The chemical problem on this endonuclease was to cover a hydrophobic patch, formed by helices and strands, while satisfying exposed backbone groups and accommodating the lysines and acidic residues around it. The binder was a nanobody, numbered here sequentially along its chain rather than by an antibody scheme. Nothing was measured in a lab: structures and outcomes alike were computed.

Target sequence: MKPVNKTSVELKKADVKSWFVYIILCTDGLLYTGITIDVNRRWQQHAGILKSGAKFFRARKPKTLLLVEIFNDRSSASKREYEIKKLSREKKLLLIESEINQIKQISDKTMTDKK

Starting nanobody: QVQLQESGGGLVMTGGSLRLSCAVSGRLPIGTLIAWFRQAPGKEREFVSGMLWDFKLKYSADSVKDRFTISRDKTKNTVYLQMNSLKPEDTAVYYCAAIEDPPYWLTEDEEEFDYWGQGTQVTVSS

Computed backbone of the complex, before any changes:
């Protein structure tokens, strides 16, 4: 039973809530790094569509999602967030362009519909 | 508003090279994504290569990534598509497109792009 075997493996993975490390390009050109369990919801918070966005976004708005990296737990995501925050702007741009960036894995309908 | 004008298309033999240009006019806000799309006869328009204008961040469809290179020259307000090792299957109308506020930078969905050039024909003959 090929679909059942894949379903069993996927159900085992679904028991572990994914954590995302992300980089957002802001309206002022700054890069913001954070973590979340739900990239779309976190975007809406930063954009002011939902409450509780980071204070960083009081002076600017999110413009474009640039990077996503996926982790199995918060501890791993937090360690990665710290590492990324220490990178220079140039090294962040290299990371964003690299094969390490998993943004394509969440890209279909992840972001707000533009109007 | 962004206005786009492609040029550089033409007839070329298999194995040859062409460079397409996309002249950009109007204001380009930070985060503007510019991309090349193409439409072969009888096929849907498909993504070729894209880049963030203000950054040298670029990406390409797997089918062309080893042969095509997107670039830009900010002083000439122009985006380029260098096409090498051309094949008959590259025959298409090539379009330059832009979106000022992409939801993410690796989007390949033509429906997300707001501004389009009129296209330039590339024909690769045997």
């Amino acid at each position: 039973m090929k679909p059942v075997n894949k379903t069993s493996v996927e159900l085992k993975k679904a028991d572990v809530k994914s954590w995302f490390v992300y980089i957002i390009l802001c309206t002022d050109g700054l890069l913001y790094t954070g973590i979340t369990i739900d990239v779309n919801r976190r975007w809406q918070q930063h954009a002011g569509i939902l409450k509780s966005g980071a204070k960083f976004f009081r002076a600017r708005k999110p413009k474009t999602l640039l990077l996503v990296e996926i982790f199995n737990d918060r501890s791993s995501a937090s360690k990665r967030e710290y590492e990324i925050k220490k990178l220079s702007r140039e090294k962040k741009l290299l990371l964003i362009e690299s094969e390490i960036n998993q943004i394509k894995q969440i890209s279909d309908k992840t972001m707000t519909d533009k109007k | 508003q962004v206005q786009l004008q492609e040029s550089g298309g033409g007839l070329v033999m298999t194995g040859g090279s062409l460079r397409l240009s996309c002249a950009v006019s109007g204001r380009l806000p930070i985060g503007t994504l510019i991309a090349w799309f193409r439409q072969a006869p009888g096929k849907e328009r498909e993504f070729v290569s894209g880049m963030l204008w203000d950054f040298k961040l670029k990406y390409s469809a797997d089918s062309v990534k080893d042969r095509f290179t997107i670039s830009r020259d900010k002083t000439k307000n122009t985006v380029y598509l260098q096409m090498n090792s051309l094949k008959p299957e590259d025959t298409a109308v090539y379009y330059c497109a832009a979106i000022e506020d992409p939801p993410y930078w690796l989007t390949e969905d033509e429906e997300e792009f707001d501004y389009w050039g009129q296209g330039t024909q590339v024909t690769v003959s045997s």

At the start, the binder's CDR2 laid F55 against target L25 and L93, and L57 against target L93, I96 and E97. Its CDR3 hydrogen-bonded along the target strand from K63 to L66 and reached target I103, K104 and M111. Each variant was compared with the best design up to that point, called the working design.

## Variant 1: P102L

With P102L, the nanobody was predicted to bind far less readily. In CDR3, P102 had made a backbone hydrogen bond to target T64, but the variant could not be placed reliably on the target. The bulk of leucine may have been hard to fit beside that strand. Proline stayed.

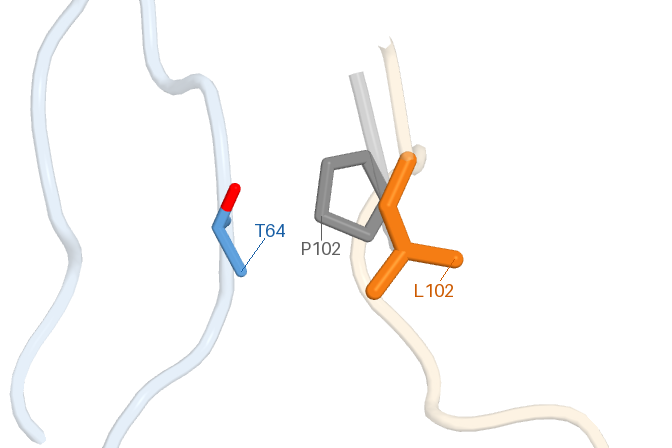
P102L is shown with the old side chain in gray, the new one in orange and target T64 in blue. Only one of the repeated predictions is pictured each time, with dashes for its possible hydrogen bonds; the text counts only contacts that most of the models share.

## Variant 2: I99F

Next came I99F, which left predicted binding about the same. Neither side chain at this CDR3 position touched the target consistently. Elsewhere, gains such as binder P103 meeting target W43 came with losses such as the hydrogen bond from binder K58 to target E97. The substitution was not kept.

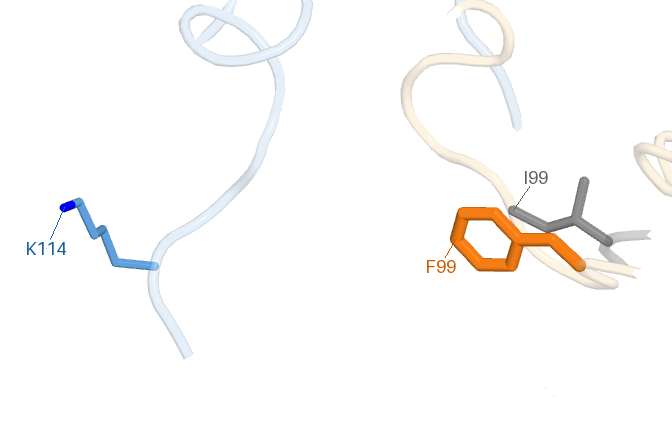
I99F is shown with target K114.

## Variant 3: L57Q

Had L57Q been adopted, the target would have been held far more weakly, according to the prediction. In CDR2, L57 had rested on target L93, I96 and E97, whereas glutamine gave no dependable binding arrangement. A polar amide probably made a poor partner for that largely nonpolar helix face.

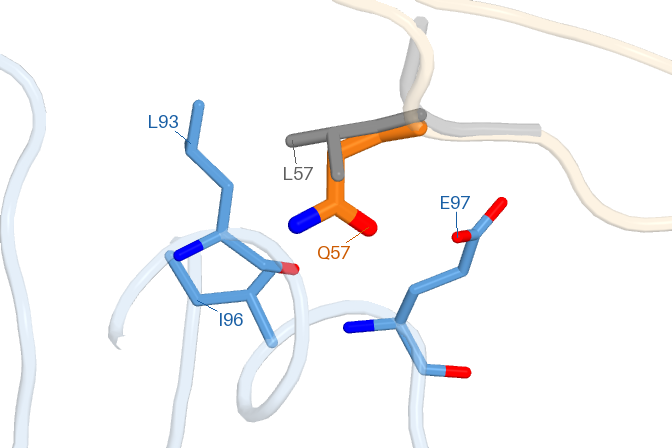
L57Q is overlaid on the earlier design's pose, with target L93, I96 and E97.

## Variant 4: I30Y

The I30Y variant was expected to bind about equally well. In CDR1, I30 had only grazed target T27, G29 and K63. Tyrosine lay against target L25 and K63 and made a backbone hydrogen bond to that lysine, but the nanobody also sat differently. The closer local contact brought no net benefit, so isoleucine remained.

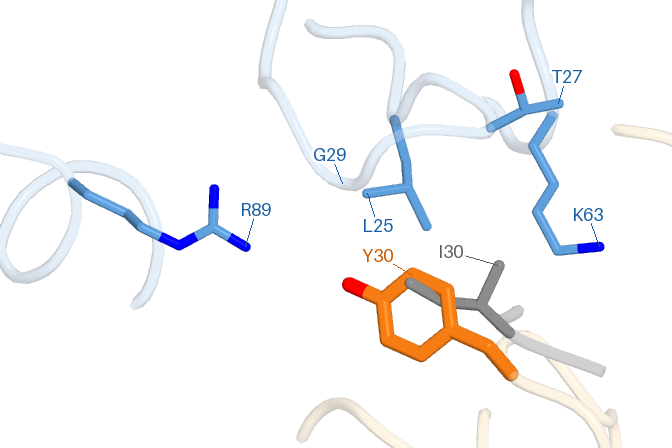
I30Y is shown with target L25, T27, G29, K63 and R89.

## Variant 5: F55Y/P103D

Carrying F55Y/P103D, the nanobody was predicted to bind far less readily. Binder F55 had covered target L25 and L93, while binder P103 had paired its backbone with target L65 and touched M111. No trustworthy complex emerged, and the pair was dropped. Either a hydroxyl or a carboxylate could have been costly to bury there, but their effects were not separated.

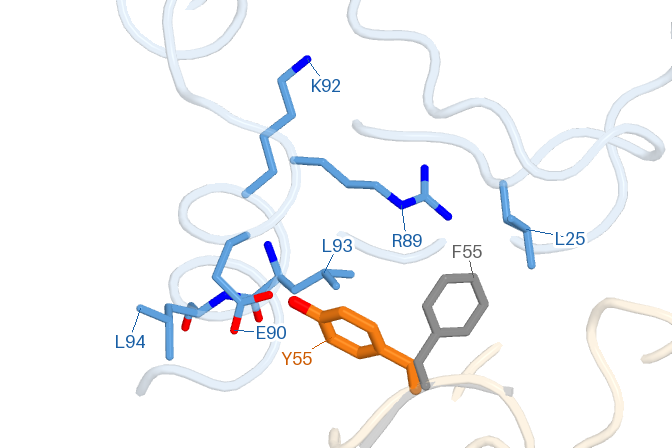
F55Y is overlaid on the earlier design's pose, with target residues including L25, R89 and L93.

## Variant 6: L57I

When L57I was examined, computed binding was essentially unaffected. Isoleucine kept the contact with target E97 but not those with L93 and I96. Set beside the glutamine result, this suggested that nonpolar character mattered more here than leucine's exact contacts. The working design retained leucine.

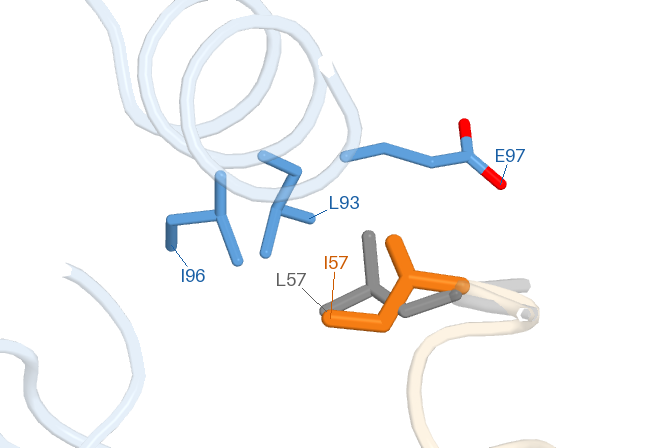
L57I is shown with target L93, I96 and E97.

## Variant 7: D101N

With D101N in place, the target was predicted to be held more tightly. In CDR3, aspartate had only brushed target K63 and K114, whereas asparagine hydrogen-bonded to K63. A neutral amide may have been easier to strip of water at this edge of the interface.

The nanobody also shifted, bringing its I30, L52 and F55 onto target L25, T64 and L66, respectively. Some contacts lapsed, including binder L57 with target L93 and the hydrogen bond from binder P102 to target T64. D101N entered the working design.

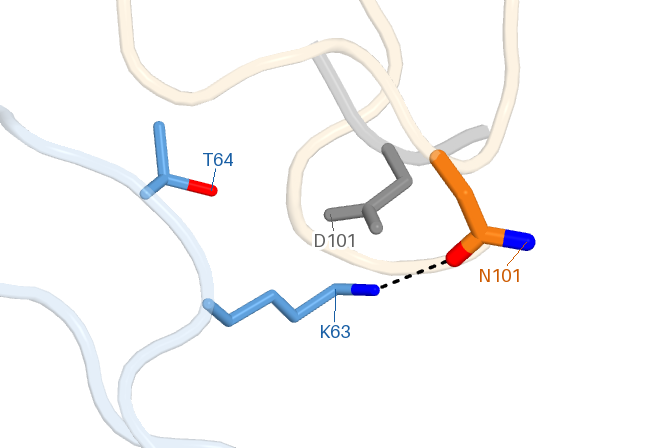
D101N is shown with target K63 and T64.

## Variant 8: Y59Q/L106Q

The Y59Q/L106Q variant was expected to bind worse. Binder Y59 had leaned on target K104, and glutamine hydrogen-bonded to it instead. Binder L106 had touched target I103, and its replacement touched both I103 and K104. Losing nonpolar surface may have outweighed the new bond, although two substitutions and a shifted pose left the cause uncertain. Neither was kept.

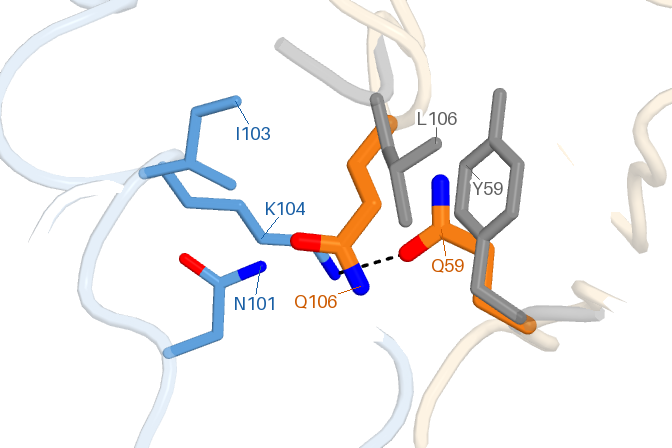
Y59Q/L106Q is shown with target N101, I103 and K104, with the old binder overlaid on the new pose.

## Variant 9: P103V/W105P

Given P103V/W105P, the nanobody was predicted to bind more readily. In the working design, binder P103 had no longer made a lasting contact, and binder W105 had lain on target M111. Now V103 nestled against target W43 and M111 and formed a backbone-to-backbone hydrogen bond with L65, while binder P105 fitted against target T64, L65 and I103.

The pose moved too, bringing binder F55 onto target I96 and restoring the bond from binder P102 to target T64. Valine favors an extended backbone and proline restricts a loop, so together they may have matched CDR3 to the strand. Neither could be credited alone, and both were carried forward.

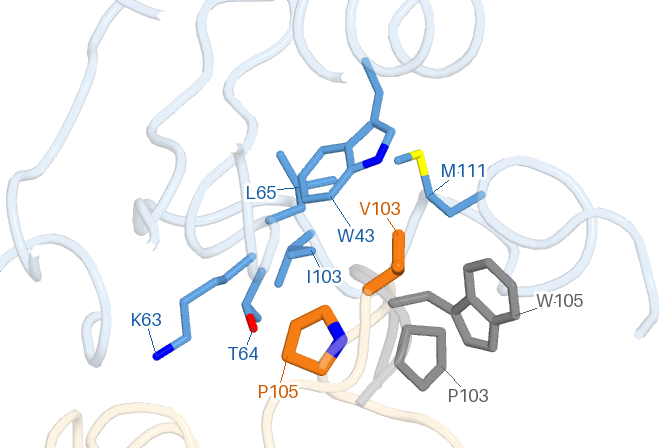
P103V/W105P is shown with target W43, T64, L65, I103 and M111, with the old binder overlaid on the new pose.

## Variant 10: N101D

Here the reversion N101D was examined, and it diminished predicted binding. Both residues lay against target K63, but aspartate replaced the hydrogen bond with a salt bridge. That charge pair perhaps failed to repay the cost of dehydrating a carboxylate. Asparagine, now favored in two backgrounds, stayed.

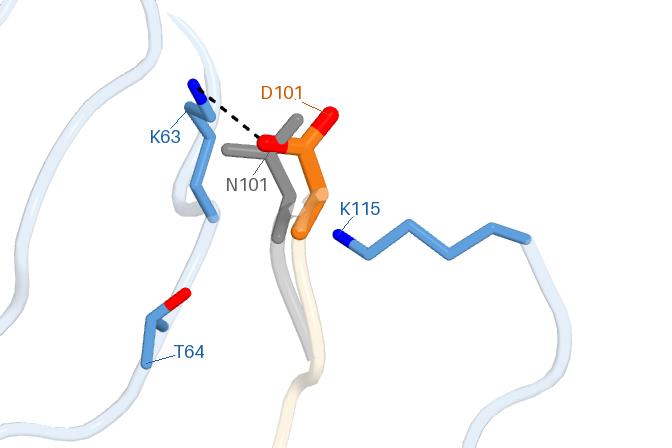
N101D is shown with target K63, T64 and K115.

## Variant 11: L57A/Y104L

Adopting L57A/Y104L would have meant a far weaker predicted hold on the target. By then binder L57 rested on target I103, while binder Y104 spread over target I106, S107, D108 and M111 and hydrogen-bonded to the I106 backbone. The variant had no convincing placement and was discarded. Shrinking both side chains probably removed too much contact surface, though either could have dominated.

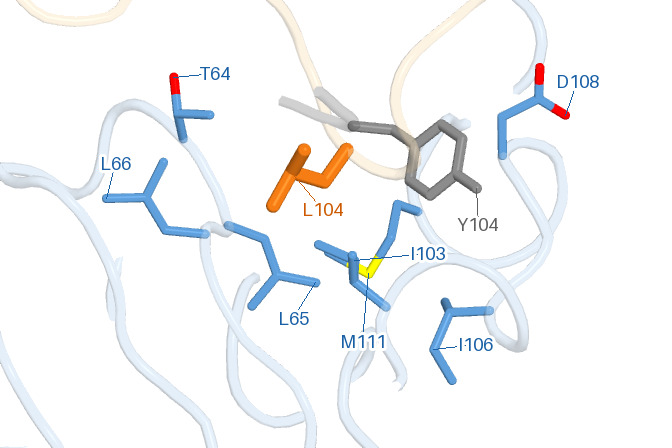
Y104L is overlaid on the earlier design's pose, with target residues including I103, I106, D108 and M111.

## Variant 12: E112D

The E112D variant bound about equally well in the prediction. This CDR3 glutamate had skimmed target T112, and aspartate merely skimmed target K114 and K115. Shortening so peripheral an acid apparently mattered little, and the working design was unchanged.

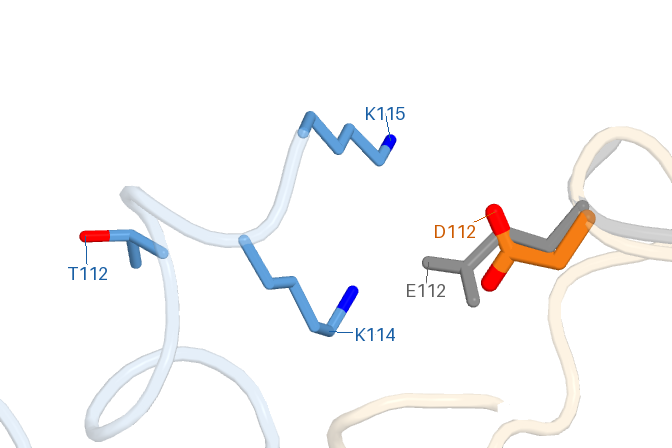
E112D is shown with target T112, K114 and K115.

## Variant 13: L106W

With L106W, the nanobody was predicted to bind far less readily. Leucine had contacted target I103 and K104, but tryptophan kept only K104. As the pose shifted, binder K56 lost its salt bridge to target E97, binder L57 left target I103, and binder Y104 lost its hydrogen bond to target I106. The large indole probably pushed the nanobody out of position, so leucine stayed.

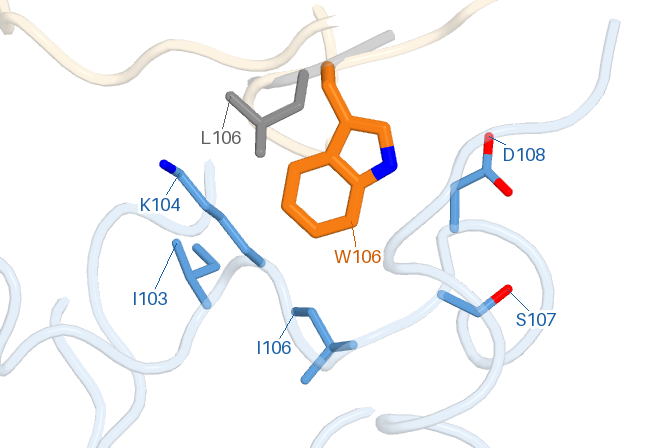
L106W is shown with target I103, K104, I106, S107 and D108.

## Variant 14: P102N

P102N was tried next and left computed binding about where it was. The backbone hydrogen bond to target T64 survived, although binder N101 no longer pressed against target K63. The proline ring therefore seemed dispensable, which pointed to leucine's shape or hydrophobicity as the earlier problem. P102N was not carried forward.

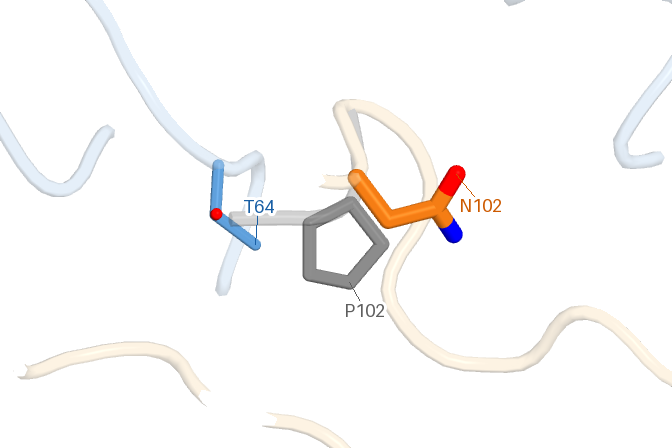
P102N is shown with target T64.

## Variant 15: T107R

With T107R in place, the target was expected to be held more tightly. In CDR3, threonine had scarcely reached target D108. Arginine formed salt bridges with target D108 and D113 and lay against the latter. Its length and positive charge plausibly suited this acidic rim, and it was kept.

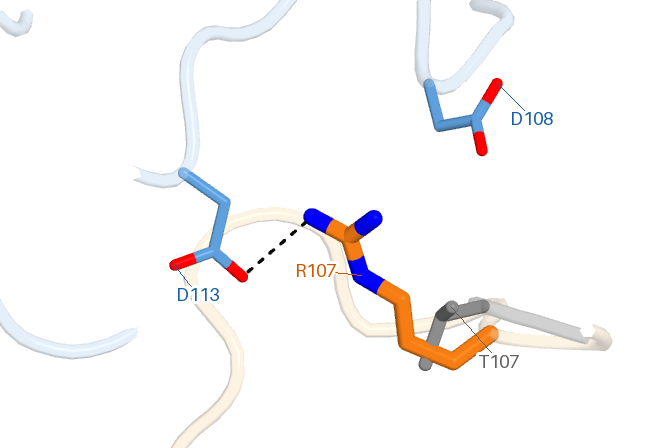
T107R is shown with target D108 and D113.

## What the predictions favored

The best design overall was D101N/P103V/W105P/T107R. It was predicted to bind far better than the starting nanobody, with a confidently modelled interface.

Final nanobody: QVQLQESGGGLVMTGGSLRLSCAVSGRLPIGTLIAWFRQAPGKEREFVSGMLWDFKLKYSADSVKDRFTISRDKTKNTVYLQMNSLKPEDTAVYYCAAIENPVYPLREDEEEFDYWGQGTQVTVSS

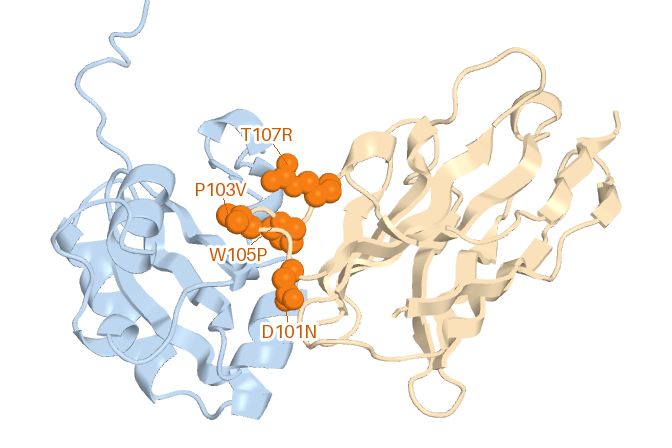
The whole final complex is shown with the target in pale blue, the binder in pale orange and the side chains that differ from the start as orange spheres.

The predictions favored a CDR3 that followed the target strand from K63 to L65. That meant a neutral amide at binder 101, proline or asparagine at 102, and the compact V103/P105 pair. Binder Y104 added a broad aromatic contact and a hydrogen bond, leucine at binder 106 suited target I103 and K104, and arginine at binder 107 reached target D108 and D113. In CDR2, F55 covered the patch of target L25, L66, L93 and I96, binder K56 paired with target E97, and binder 57 did best as leucine or isoleucine.

On the binder, the predictions argued against glutamine at 57, aspartate at 101, leucine at 102 and tryptophan at 106. F55Y/P103D, Y59Q/L106Q and L57A/Y104L were also disfavored, though only tested as pairs. Overall, they favored well-sized nonpolar side chains in the center, backbone hydrogen bonds along the strand and positive charge at the acidic rim.